User: A proline at the end of a strand marks this site on a Mycobacteriaceae antibiotic biosynthesis monooxygenase, with loops and helices nearby. The binder is a nanobody, numbered sequentially rather than by an antibody scheme.

Target: MSPTLLHLPILAGQTPETKEFLAELSGPRAQAYAESQRALEVGKEAWFITRSGDDDILVAYLESVDFAVALQRMSASAQPFDRWFKDRLRSCTGLDLDNPPAMSLPELAAYYTES

Starting nanobody: QVQLVESGGGPVEAGGSLRLSCAASGRTDDIVAIAWFRQAPGKEREFLSVLIEYNGRASIADSVKGRFTMSRDPAKITVYLQMNGLKPEDTAVYYCAAVHYDPDSGSSIFRYDYDWGQGTQVTVSS

Here is the predicted structure of the unmutated complex.
Amino acid sequence: MSPTLLHLPILAGQTPETKEFLAELSGPRAQAYAESQRALEVGKEAWFITRSGDDDILVAYLESVDFAVALQRMSASAQPFDRWFKDRLRSCTGLDLDNPPAMSLPELAAYYTES
Amino acid sequence: QVQLVESGGGPVEAGGSLRLSCAASGRTDDIVAIAWFRQAPGKEREFLSVLIEYNGRASIADSVKGRFTMSRDPAKITVYLQMNGLKPEDTAVYYCAAVHYDPDSGSSIFRYDYDWGQGTQVTVSS
Repeated sequence: MSPTLLHLPILAGQTPETKEFLAELSGPRAQAYAESQRALEVGKEAWFITRSGDDDILVAYLESVDFAVALQRMSASAQPFDRWFKDRLRSCTGLDLDNPPAMSLPELAAYYTES
Repeated sequence: QVQLVESGGGPVEAGGSLRLSCAASGRTDDIVAIAWFRQAPGKEREFLSVLIEYNGRASIADSVKGRFTMSRDPAKITVYLQMNGLKPEDTAVYYCAAVHYDPDSGSSIFRYDYDWGQGTQVTVSS
């Protein structure tokens, strides 16, 4: 699996909504989230919130078989959880996963795994 | 580029109401949110409210929740800030801002580009 990093600015005033969204992924929606991740062939995903200048930034680290394929599958998905996920992410960050923009992803510069 | 024009500010007695307008023109297709801020003399700019364009939902800052509400004109990209129960501490310059992704960024990080209005003065007398 290959690492991918995303930096998504959080829209003004939406940091509490973002924290609530992420808490639901670990809480009541954890099973549906796991099923969605398996369908995307994502093996790990971690979410961070950090500050950069005056903005809060939502940072996603994930490991997938093929991120471009995962993104395409999410874009095409009409599953109820995936629709909810895309709506919540768009409210928090403005990123529209139904019509994802061209992305210039961070370059993977070093990677260690114990195996 | 988006041009924003605020209006509706002015003097008001404590306890009174004002309705601010923010009219957007120019390249409005890429707007992801419109927000209201205020800045009192000697203070940092304070976030008040945001309206998310794709779903029309608004979030209001805790400091003004229950007194301020945000809405938009469905026929235009015009947003309103309804301010009720005004207090002298609400005296400030009120700004709207249009938020969009920066489409020319070569960065691996999404960035917001903000277009700001010139502001409208609200003065609340005791």

Advisor: The structures and binding effects discussed here all come from computation, and none is measured.

User: Is there any binding benefit from Tyr54Asp, in the nanobody's CDR2 loop?

Advisor: None. It's a predicted liability, so the starting design remains the template, the best so far on which each trial builds. Tyr54 hydrogen-bonds to the target's Asp87 and Ser91 and rests against its Arg90. Aspartate gives that up and sits near target Asp96, where like charges probably repel.

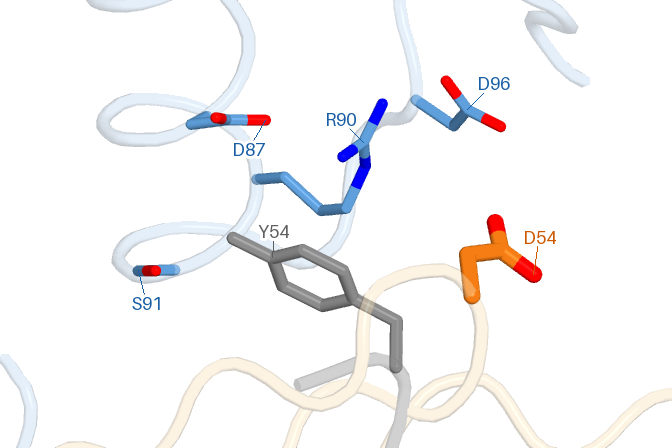
Tyr54Asp, with the old side chain gray, the new one orange, and target Asp87, Arg90, Ser91 and Asp96 blue. Each close-up shows one of several predicted models, with close polar atoms joined by dashes; the text counts only contacts that most of the models share.

User: If the template acquires Phe110Gly in CDR3, which way does binding move?

Advisor: Probably nowhere; the prediction stays flat, and Phe110 is kept. It has a backbone hydrogen bond with target His7 and touches target Leu8, Pro9, Leu95, Pro101 and Met103, whereas glycine only grazes Pro9. A new backbone bond between binder Ser108 and target Ser104 may compensate.

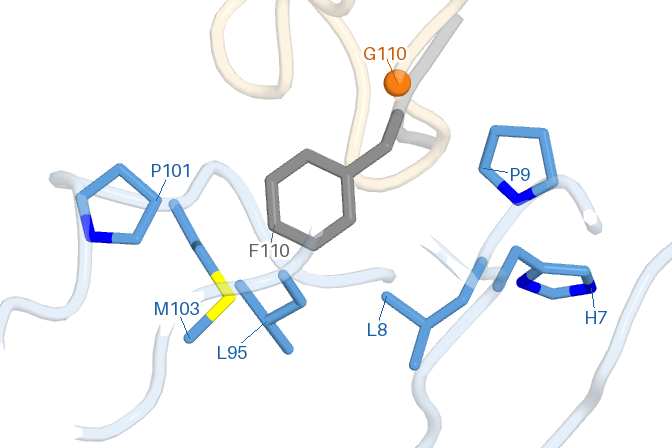
Phe110Gly beside target His7, Leu8, Pro9, Leu95, Pro101 and Met103.

User: Should Tyr101Leu+Ile109Thr, both in CDR3, be considered a downgrade?

Advisor: No, a large predicted upgrade, and it becomes the template. Tyr101 hydrogen-bonds to the backbone of target Thr93, Gly94 and Leu95; leucine instead nestles against Pro9, Gly94 and Leu95, a plausible nonpolar match. Position 109 touches target His7 either way. Binder Tyr112 gains a bond to target Leu11, while binder Tyr54 and Asn55 lose theirs to target Ser91. Neither mutation can take sole credit.

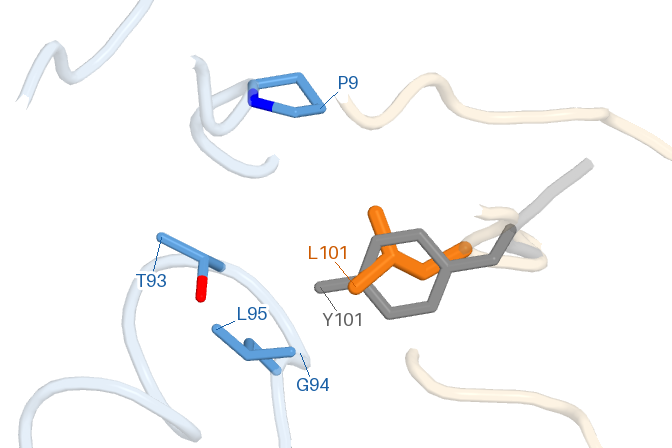
Tyr101Leu beside target Pro9, Thr93, Gly94 and Leu95.

User: Any benefit from Val32Ala+Tyr112Thr, in CDR1 and CDR3?

Advisor: None. The pair is a large predicted liability and is dropped. Tyr112 hydrogen-bonds to the backbone of target Pro9, Leu11 and Thr93 and lies along Pro9 through Leu11; threonine merely touches Pro9. Position 32 trades target Gly94 for Leu11. Losing the tyrosine is the likelier cause, though this trial cannot separate the two.

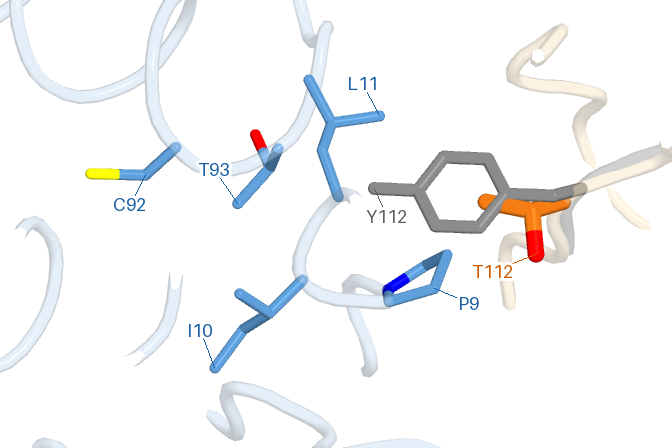
Tyr112Thr beside target Pro9, Ile10, Leu11 and Thr93.

User: Where would Val50Gln, in CDR2, take binding?

Advisor: It is expected to stay level, so the template keeps valine. Val50 only brushes target Ala12 and Gln14, while glutamine settles against Ala12. Binder Arg57 gains a salt bridge to target Glu17, but other contacts go, including binder Tyr54's bond to the backbone of target Asp87. The changes may cancel.

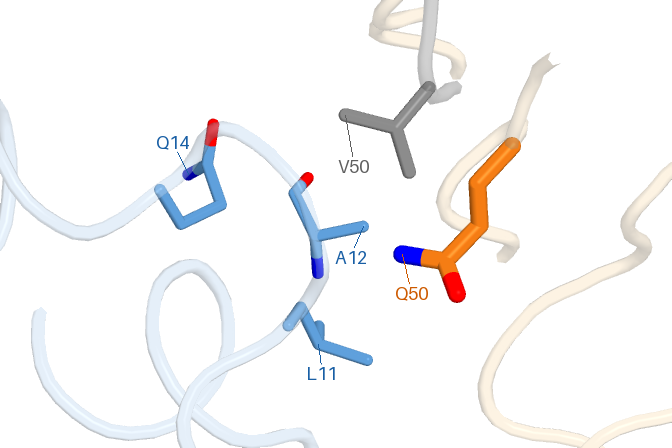
Val50Gln beside target Leu11, Ala12 and Gln14.

User: Does Thr109Trp, in CDR3, count as a downgrade?

Advisor: Yes, a large one in the predictions, so Thr109 stays. Threonine lies against target His7, whereas tryptophan meets target Met103, and binder Leu101 loses touch with target Pro9. The bulky ring probably displaces the loop from the strand.

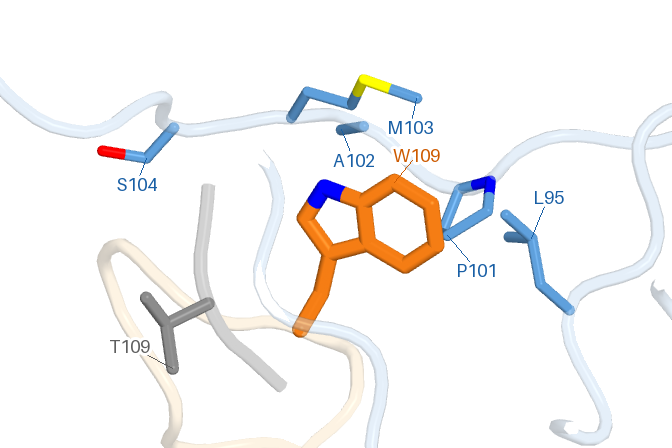
Thr109Trp, with the old binder overlaid on the new pose, near target Leu95, Pro101 and Met103.

User: Does binding gain anything from Ser108Leu, next door?

Advisor: No predicted benefit and no harm, so the template is unchanged. Serine hydrogen-bonds to the backbone of target Leu5. Leucine makes backbone bonds with target His7 and Ser104 and touches a nonpolar patch including Leu5, Phe67, Met103 and Leu105. The contacts don't explain why so much added packing brings no gain.

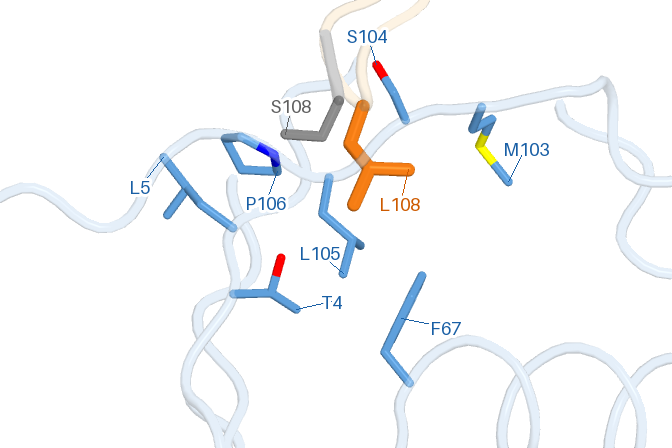
Ser108Leu beside target Leu5, Phe67, Met103, Ser104 and Leu105.

User: Suppose the template acquires Leu101Phe. Which direction does binding move?

Advisor: Sharply downward, the model predicts, and leucine stays. Leu101 fits against target Pro9, Gly94 and Leu95, but phenylalanine finds no stable contact, and binder Tyr112 loses target Ile10. Both side chains are nonpolar, so size or shape is the likely problem.

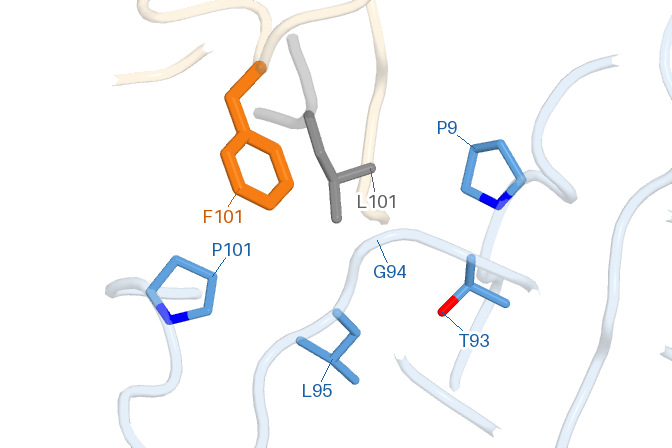
Leu101Phe beside target Pro9, Gly94, Leu95 and Pro101.

User: Is Leu101Glu a step down from the template?

Advisor: Yes, a large predicted step down, and it is discarded. Glutamate keeps none of leucine's hold on the target, and binder Phe110 loses its backbone bond with target His7. A charge is probably costly to bury against nonpolar groups and backbone carbonyls.

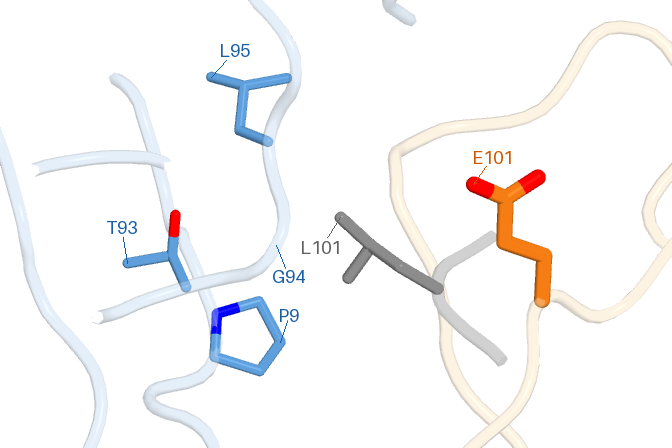
Leu101Glu beside target Pro9, Thr93, Gly94 and Leu95.

User: Any benefit from Tyr54Asp on the current template?

Advisor: None. It's a large predicted liability, so Tyr54 remains. Here tyrosine hydrogen-bonds to target Asp87 and leans on Asp87, Arg90 and Ser91 along the helix. The aspartate variant cannot be placed reliably, so its contacts are unknown, though repulsion would fit the earlier trial.

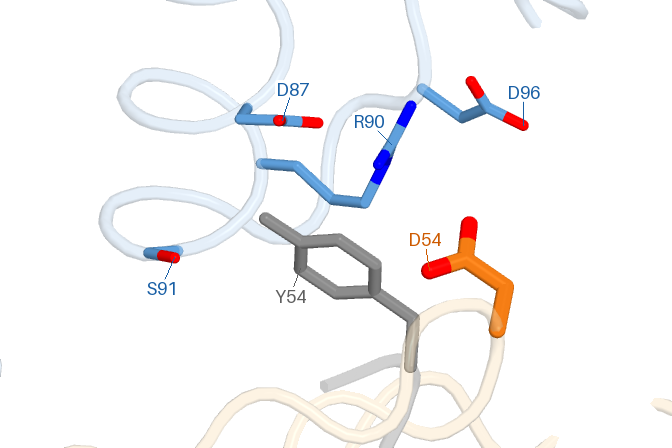
Tyr54Asp beside target Asp87, Arg90, Ser91 and Asp96.

User: With Ser108Gly, which way would binding go?

Advisor: Upward in the predictions, and this becomes the template. Glycine exchanges serine's bond to target Leu5 for backbone bonds with target His7 and Ser104. Leucine makes those bonds too without a gain, so they aren't the whole explanation. Perhaps flexible glycine forms them with less strain.

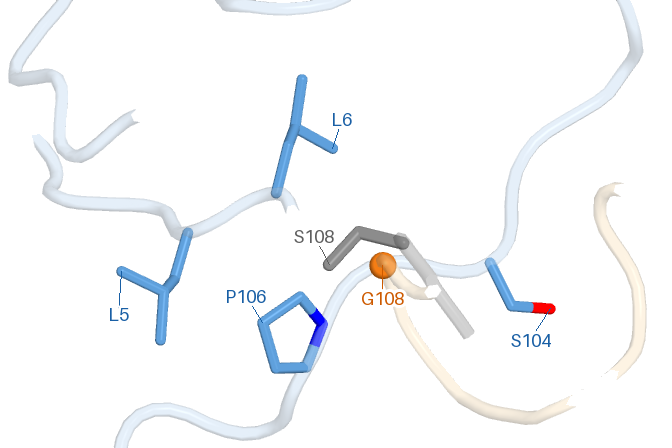
Ser108Gly beside target Leu5, Leu6, Ser104 and Pro106.

User: Should we regard Tyr112Asp as a downgrade?

Advisor: Yes, a severe computed downgrade, and Tyr112 is retained. Aspartate touches only target Pro9, losing tyrosine's bonds to the backbone of Pro9, Leu11 and Thr93. Binder Gly108 also loses its bond with target His7. A short, charged side chain apparently cannot span the gap from strand to helix.

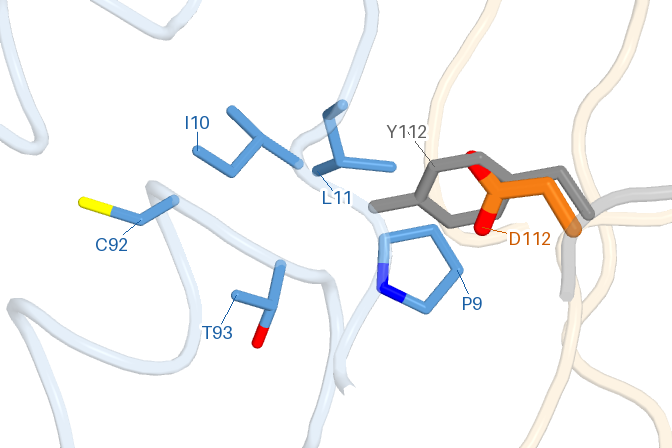
Tyr112Asp beside target Pro9, Ile10, Leu11 and Thr93.

User: Is there a benefit from Ile52Arg, in CDR2?

Advisor: Yes, a predicted benefit, and it joins the template. Isoleucine simply touches target Gln14. Arginine hydrogen-bonds to target Gln14 and Ser91 and forms a salt bridge with its Glu17, while binder Val50 now meets Gln14. A long, positive side chain seems to suit this polar, acidic corner.

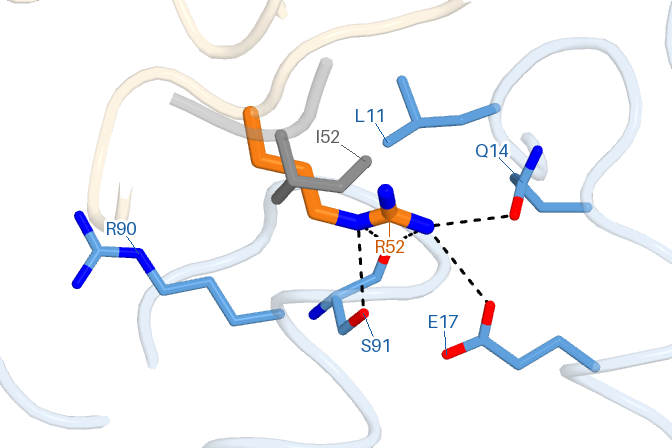
Ile52Arg beside target Gln14, Glu17 and Ser91.

User: If the template takes on Tyr112Pro, where does binding head?

Advisor: Steeply downward, as modelled, so tyrosine stays. Proline retains contact with target Pro9 but loses Ile10, Leu11 and all of tyrosine's hydrogen bonds. Like threonine and aspartate, it probably lacks the reach, and it cannot donate a hydrogen bond.

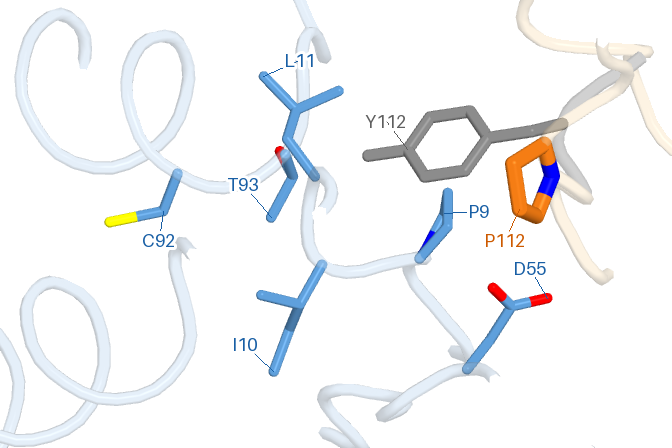
Tyr112Pro beside target Pro9, Ile10, Leu11 and Thr93.

User: Would Gly106Tyr, in CDR3, be a downgrade?

Advisor: No, essentially a lateral move in predicted binding, and it isn't adopted. Glycine just skims target Ser104, Leu105 and Pro106, and tyrosine makes no lasting contact. The position probably lies outside the working interface.

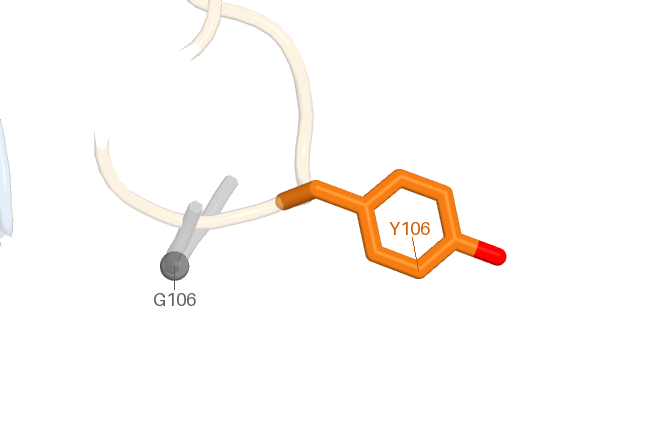
Gly106Tyr, with the old binder overlaid on the new pose and no target residue near enough to draw.

User: Which design is best overall?

Advisor: The one carrying Ile52Arg+Tyr101Leu+Ser108Gly+Ile109Thr. It is predicted to bind far better than the start, with a confidently modelled interface.

Final nanobody: QVQLVESGGGPVEAGGSLRLSCAASGRTDDIVAIAWFRQAPGKEREFLSVLREYNGRASIADSVKGRFTMSRDPAKITVYLQMNGLKPEDTAVYYCAAVHLDPDSGSGTFRYDYDWGQGTQVTVSS

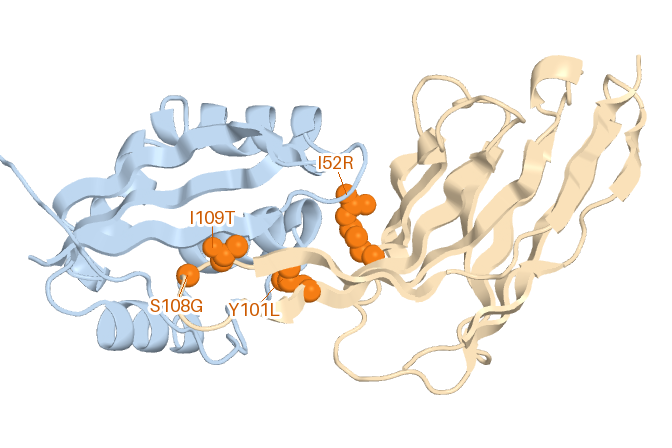
The whole complex, target pale blue and binder pale orange, with side chains that differ from the start as orange spheres.

User: What does this target want from a binder?

Advisor: The predictions favor a CDR3 that fits closely around target Pro9 and hydrogen-bonds to exposed backbone. On the binder, that means tyrosine at 112 to bridge strand and helix, leucine at 101 for compact nonpolar packing, glycine at 108 for backbone pairing, and a modest side chain such as threonine at 109. In CDR2, they favor Tyr54 against the target's Asp87 helix and Arg52 reaching its Glu17.

They disfavor acidic residues at binder positions 54, 101 and 112, short replacements for Tyr112, and bulky rings at 101 or 109. The mutations tried at 50, 106 and 110 make little predicted difference, even though Phe110 touches a broad patch, so extensive contact alone is a poor guide to what matters.